# A nanobody against a CutC homolog

A phenylalanine on a β-strand, flanked by a helix and loops, marks this site on the copper homeostasis protein CutC homolog from Fructilactobacillus lindneri.

Target sequence: MSFIEPLIDCFSALPSAAGTTKMRVAIANNKMTPSRGLIAEATKYVHEKQKSLDVWINANQDTSVFNDSEIKIMEDDLFQCQELGVDGVLIGATTKDHQIDKEAMQILIGASAGMEIFFTSF

Starting nanobody: QVQLVESGGGSVQAGGSLRLSCAASGNISSIKLMGWFRQGPGKEREGVASIIPSLDIAYYTDSVKGRFTISQDNAKNTIYLQMNSLKPEDTAMYFCAGAEKINLRALPTGKFDYWGRGTQVTVSS

Folding the sequences together gives this model.
Amino acid sequence: MSFIEPLIDCFSALPSAAGTTKMRVAIANNKMTPSRGLIAEATKYVHEKQKSLDVWINANQDTSVFNDSEIKIMEDDLFQCQELGVDGVLIGATTKDHQIDKEAMQILIGASAGMEIFFTSF
Amino acid sequence: QVQLVESGGGSVQAGGSLRLSCAASGNISSIKLMGWFRQGPGKEREGVASIIPSLDIAYYTDSVKGRFTISQDNAKNTIYLQMNSLKPEDTAMYFCAGAEKINLRALPTGKFDYWGRGTQVTVSS
Repeated sequence: MSFIEPLIDCFSALPSAAGTTKMRVAIANNKMTPSRGLIAEATKYVHEKQKSLDVWINANQDTSVFNDSEIKIMEDDLFQCQELGVDGVLIGATTKDHQIDKEAMQILIGASAGMEIFFTSF
Repeated sequence: QVQLVESGGGSVQAGGSLRLSCAASGNISSIKLMGWFRQGPGKEREGVASIIPSLDIAYYTDSVKGRFTISQDNAKNTIYLQMNSLKPEDTAMYFCAGAEKINLRALPTGKFDYWGRGTQVTVSS
């Protein structure tokens, strides 16, 4: 069953997104990882309403192809989401040939332990 | 309704190998994570290995890394557990499990929605 949830890019949109009948809200920063502060405050806000918070994880705005430094950034962002009590994450990594980047996905999925994982690129 | 049926269990001497199979049937399109669990006598059920079928990516508990390999045959809706270098402590009932959500903990032991009946593996010294 596919999950459809509101996706917002700023805190001011959160009351409206969390006021729907949907049980999950996703946050991003224009398809990149949002700031720690936004993640923390958004998670608190939706949890007070008995809802789940999902975070878009991406170190590069216009592609799902990542170098080693970008993968490390995303791994650290995933660890931070776990620490802040985030419920789920959206991740996806591909090769230049538009195939699943299994090595990158192995790292990113491993770093997402304890959170629900949704795929953005497949 | 999903059914998971394990096979391939048996008795083997320490150092030997066995291959378990788990055939999935029914409404299997909802399954996003598959795994193997085991339960030894008087012990709690523990995770062994898991696989994300859509990515063909596997995870293992530390005690079996390097010895066990999980794999899949998507045409047959079947996952396998190849168990090499078996030890007496691997003796357990082995269960296949499936989940509709991908949620990993320190090992792929997250909530699983569907369970097989299990197949016994006995490793003698």

All structures and outcomes here are computed predictions, plausible but not verified by measurement. Numbering runs sequentially along each chain and follows no antibody scheme.

Initially, the binder's CDR2 lies against target F119 and the helix spanning K102 to G110, while CDR3 runs beside the strand at I117. Each variant is compared with its parent, the best design so far.

## The F119 patch and the helix

The first variant is L55D/I102Y. Binder L55 rests on target I100, F119 and F122, while binder I102 touches I117 and F119 and shares a backbone hydrogen bond with I117. The pair is predicted to be very harmful. No reliable pose emerges, plausibly because a charge and a bulky ring fit this nonpolar patch poorly.

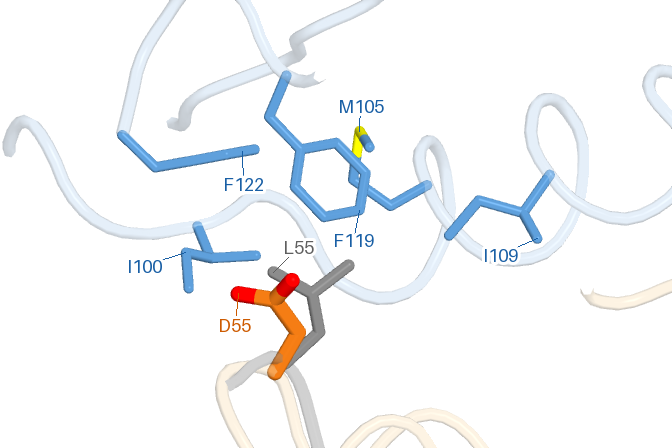
L55D laid onto the parent's pose, with the old side chain gray, the new one orange, and target residues including I100, F119 and F122 blue. Here and below, any dashes link polar atoms that lie close in one sampled model; the text counts only contacts that most of the models share.

L55M/D56K changes the same leucine and the aspartate that forms a salt bridge with target K102. This is predicted to be harmful. M55 keeps the leucine's contacts and adds target M105, but K56 only grazes K102. Trading an ion pair for like charges is the likely cost.

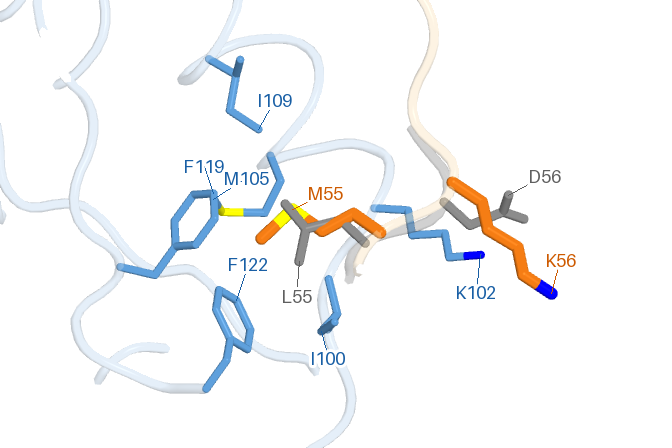
L55M/D56K beside target I100, K102, M105 and F119.

In Y59R/P108Y, the old tyrosine lies on target Q106 and I109 and hydrogen-bonds to the Q106 backbone, while the proline has no stable target contact. The variant is predicted to be helpful and becomes the parent. R59 merely brushes the helix, Y108 finds no steady partner, and binder A58 loses its hydrogen bond to Q106. The contacts do not explain the gain.

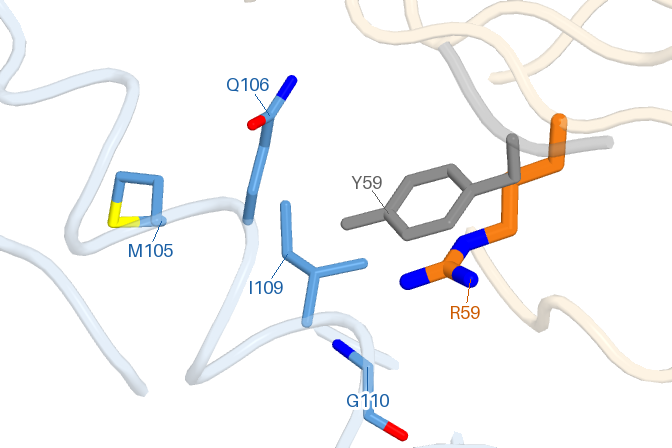
Y59R near target Q106, I109 and G110.

D56Y/I102K replaces the binder's salt-bridge partner for target K102 and its isoleucine on I117 and F119. The prediction is strongly harmful, with no dependable pose. Losing the ion pair and pushing lysine against nonpolar groups could both contribute.

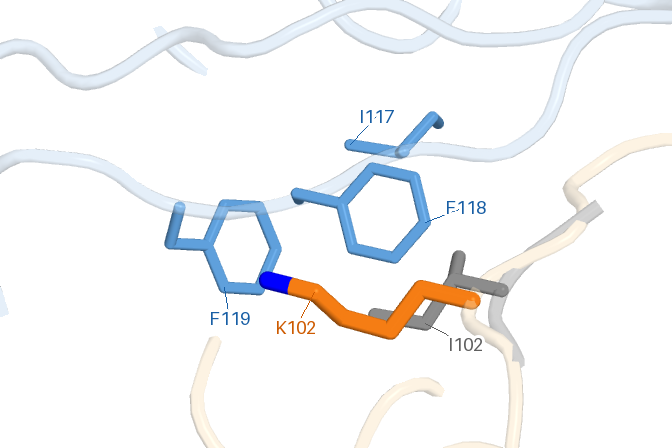
I102K overlaid on the parent's pose, with target I117, F118 and F119.

I57Y/N103L alters both loops. Binder I57 sits on target M105 and Q106, and binder N103 lies along G114 to E116, hydrogen-bonding to the G114 backbone. Together the mutations are predicted to be very harmful, and the binder's placement becomes uncertain. Leucine cannot supply that side-chain bond, and tyrosine may crowd the helix.

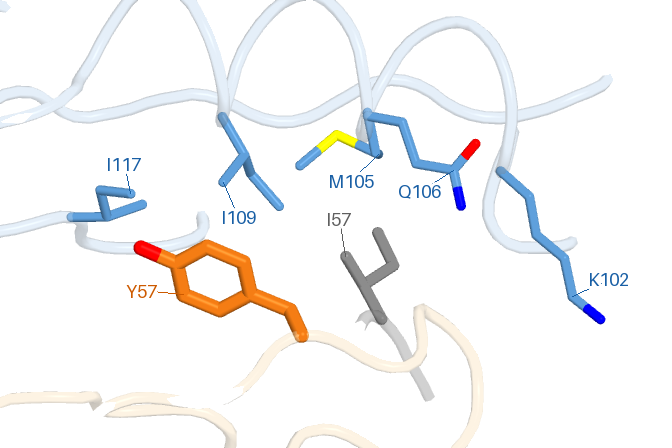
I57Y with target K102, M105, Q106 and I109.

L55I/I102W changes two binder residues that touch target F119, one also reaching I100, M105 and F122, the other I117. It is predicted to be highly harmful. No trustworthy pose results, although both replacements are hydrophobic. Tryptophan's bulk is a reasonable suspect, but its effect is not isolated.

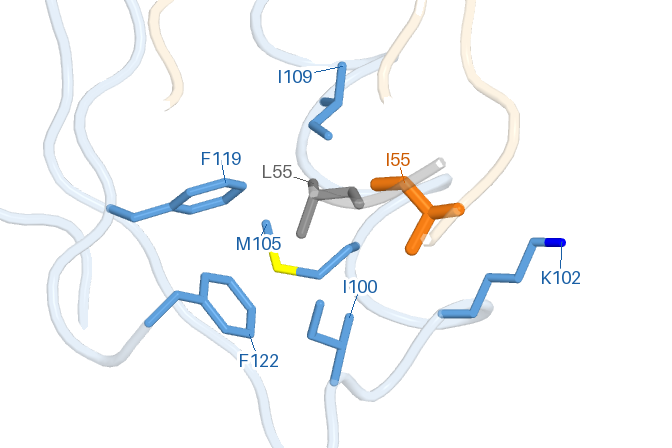
L55I among target I100, M105, F119 and F122.

## The strand at E116 and the helix at Q106

K101R/R105Y acts on CDR3, where K101 touches target E116 near the like-charged R24, and binder R105 rests on G114. Predicted to be helpful, both mutations are carried forward. R101 remains near R24 but forms a salt bridge with E116 and contacts F118, while Y105 covers target A113 and G114. Arginine's broad, flat charged group and tyrosine's ring against the loop may each add something.

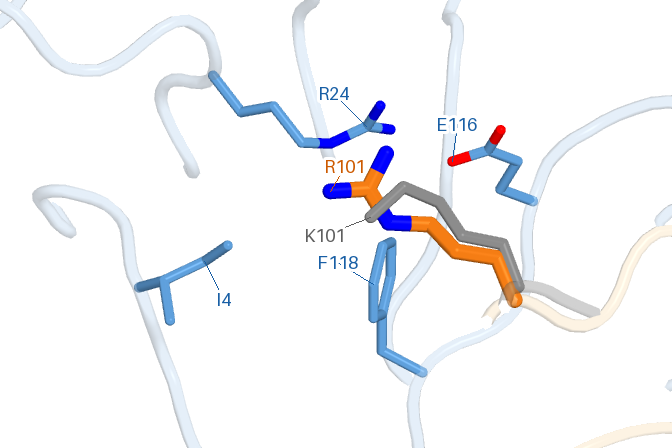
K101R with target R24, E116 and F118.

I57F/R101V replaces that arginine along with the isoleucine lying on target K102, M105 and Q106. The combination is predicted to be harmful. V101 still touches E116 and F118 but cannot form the salt bridge, and F57 keeps only Q106. Binder I52 also loses F119, and L55 loses I100 and F122, suggesting that CDR2 shifts.

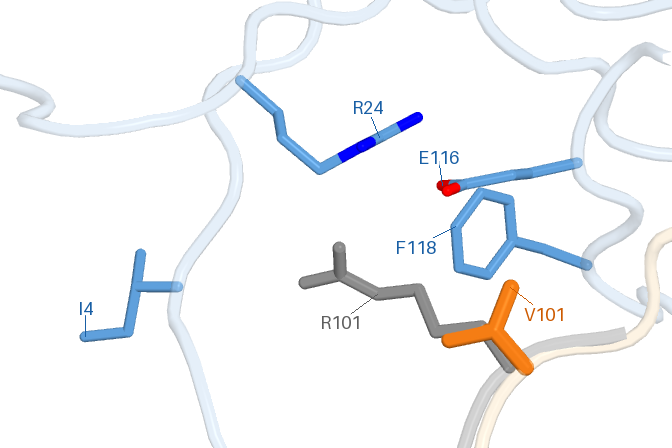
R101V near target R24, E116 and F118.

I28T/R59Y changes a CDR1 residue with no steady target contact and an arginine that skims target Q106, I109 and G110. The result is predicted to be helpful, making this the new parent. T28 has no lasting contact either, and the restored Y59 only grazes I109, so the interface offers no clear explanation.

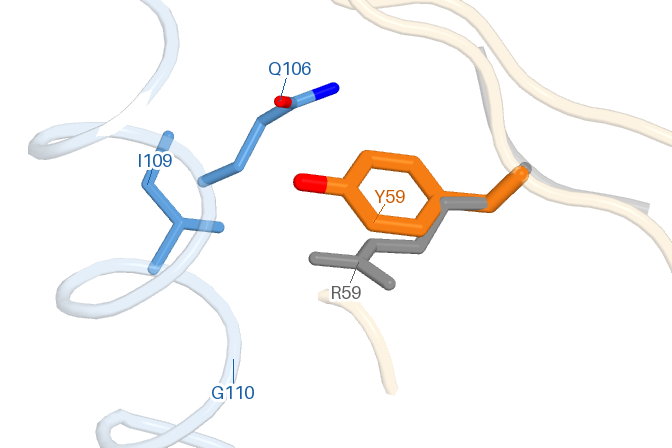
R59Y beside target Q106, I109 and G110.

I57L/Y59R starts from an isoleucine on target K102 and Q106 and a tyrosine lightly touching I109. This variant is predicted to be very harmful. L57 retains just Q106, R59 has no stable contact, and binder D56 loses a backbone hydrogen bond to K102. Leucine's different branching may unsettle CDR2, though R59 could share the blame.

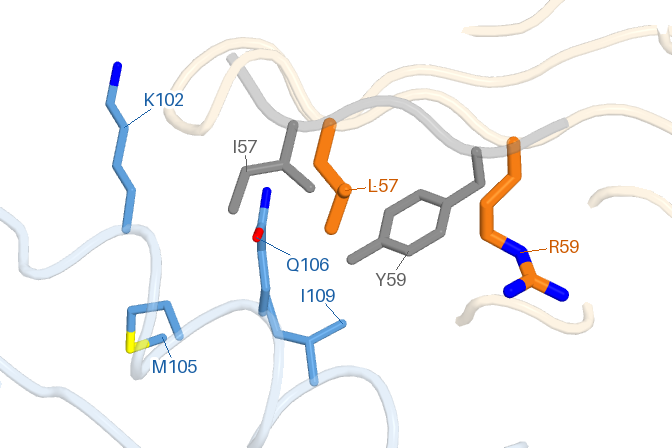
I57L/Y59R along target K102, M105, Q106 and I109.

R101H/N103E exchanges the binder residues that form the salt bridge to target E116 and the hydrogen bond to the G114 backbone. A strongly harmful effect is predicted, and no convincing pose is found. Mostly neutral histidine is probably a poor partner for E116, which may also repel the new glutamate.

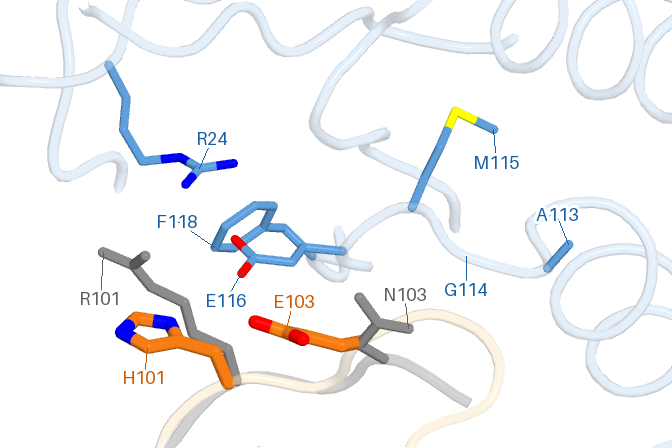
R101H/N103E laid onto the parent's pose, with target R24, G114 and E116.

## The nonpolar surface from F122 to I109

In S54T/L55V, the serine barely reaches target I100 and F119, while the leucine contacts I100, M105, F119 and F122. The pair is predicted to be helpful and joins the parent. T54 settles on F119 and F122, and V55 keeps all the leucine's partners except M105, which binder I57 now touches. Binder R101 also regains F118. Two compact, β-branched residues may fit the aromatic rings more evenly.

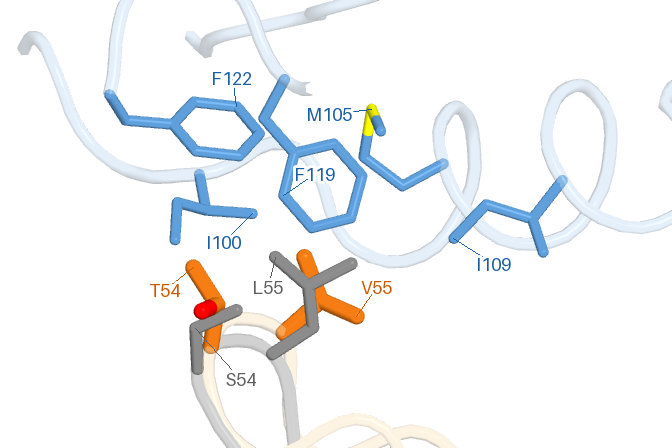
S54T/L55V against target I100, F119 and F122.

I52Y/L104S mutates two binder residues resting on target I109, with I52 also touching F119. It is predicted to be very harmful. Both replacements still reach I109, and S104 adds hydrogen bonds to the target's A113 backbone, but Y52 loses F119 and binder R101 loses F118. The new polar bonds apparently cannot make up for poorer nonpolar packing.

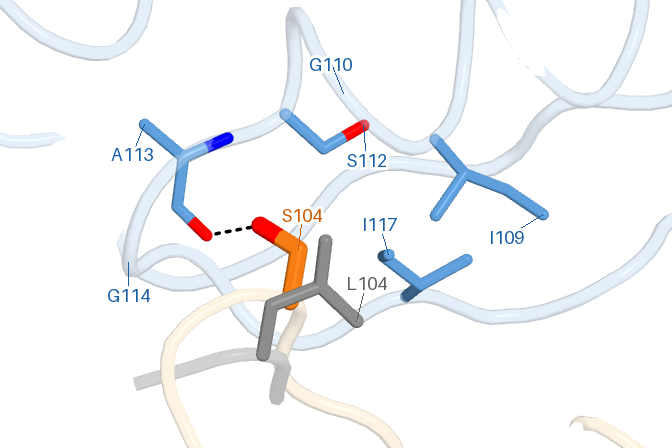
L104S beside target I109, A113 and G114.

## The strand at I117 and its surroundings

R101E/I102L changes the arginine paired with target E116 and the isoleucine on I117 and F119. The outcome is predicted to be highly harmful. L102 preserves the packing and backbone bond, whereas E101 puts a negative charge beside E116, and binder T54 loses F119. Charge repulsion is the likeliest cause, although a cost from leucine cannot be excluded.

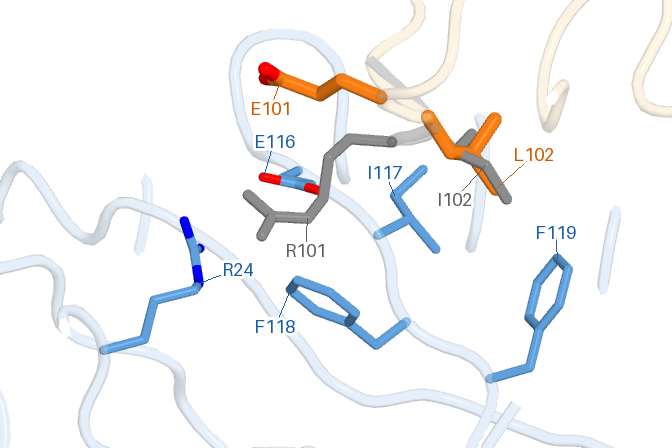
R101E/I102L with target R24, E116, I117 and F119.

In I57M/Y105D, the isoleucine contacts target K102, M105 and Q106, and the tyrosine covers A113 and G114. The change is predicted to be harmless but brings no gain, so the parent stays. M57 keeps the same helix partners, while D105 only brushes G114 and binder D56 loses its backbone bond to K102. Flexible methionine seems to fit, and the ring at binder position 105 appears dispensable here.

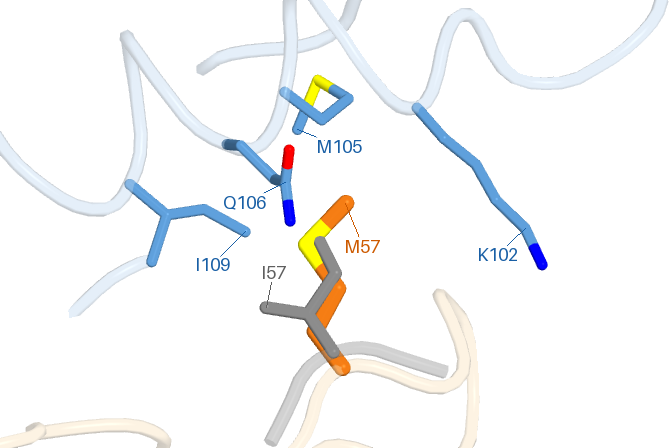
I57M against target K102, M105 and Q106.

I102R/Y105F replaces the binder's isoleucine on target I117 and F119 and removes the hydroxyl from its tyrosine over A113 and G114. This is predicted to be very harmful and yields no reliable pose. Since the previous variant tolerates a larger change at 105, arginine on the nonpolar patch is the more probable cause.

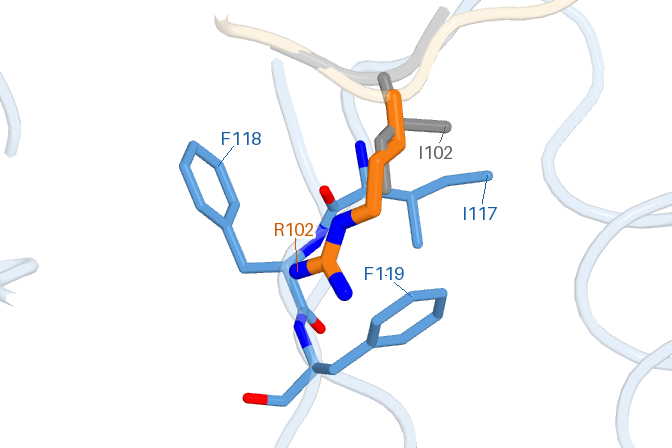
I102R overlaid on the parent's pose, near target I117, F118 and F119.

V55L/I57F enlarges the valine on target I100, F119 and F122 and the isoleucine on K102, M105 and Q106. The prediction is very harmful. L55 trades I100 for M105 and I109, and F57 touches only Q106 and I109. Binder D56 loses both its salt bridge and its backbone bond to K102, and T54 loses F119. The added bulk probably displaces CDR2.

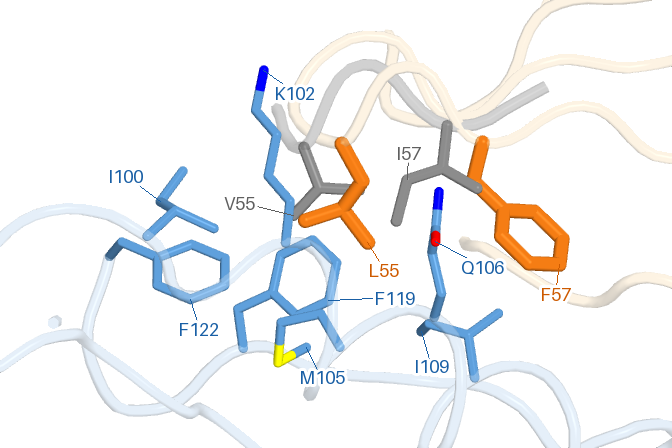
V55L/I57F among target K102, Q106, I109, F119 and F122.

## The whole interface

The best design comes from the S54T/L55V variant and is predicted to be far better than the start. It carries I28T/S54T/L55V/K101R/R105Y/P108Y, with position 59 back to tyrosine.

Final nanobody: QVQLVESGGGSVQAGGSLRLSCAASGNTSSIKLMGWFRQGPGKEREGVASIIPTVDIAYYTDSVKGRFTISQDNAKNTIYLQMNSLKPEDTAMYFCAGAERINLYALYTGKFDYWGRGTQVTVSS

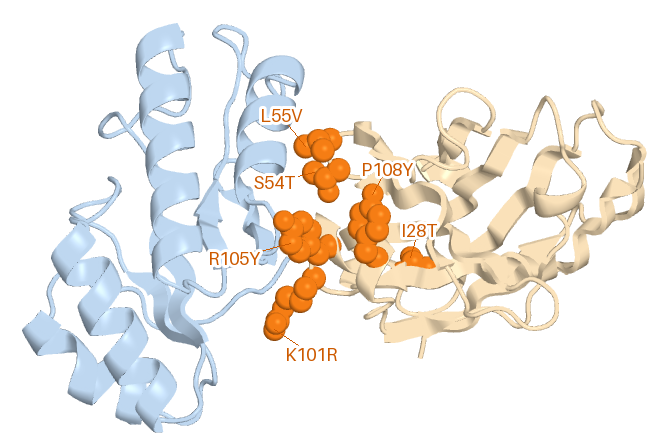
The final complex, with the target pale blue, the binder pale orange, and side chains that differ from the start as orange spheres.

The predictions favor compact, largely nonpolar side chains around target F119 and I109, supplied by binder I52, T54, V55, I102 and L104. Isoleucine, or perhaps methionine, suits binder position 57 on the helix. Charge pairs flank this core, with binder D56 meeting target K102 and binder R101 meeting target E116. Binder I102 and N103 hydrogen-bond to the target backbone at I117 and G114, while binder position 105 looks more permissive.

Because mutations come in pairs, single-position preferences remain inferences. The predictions disfavor charged or aromatic residues at binder position 102, aromatic rings at 52 or 57, loss of the asparagine at 103, and removal or reversal of the charges at 56 and 101.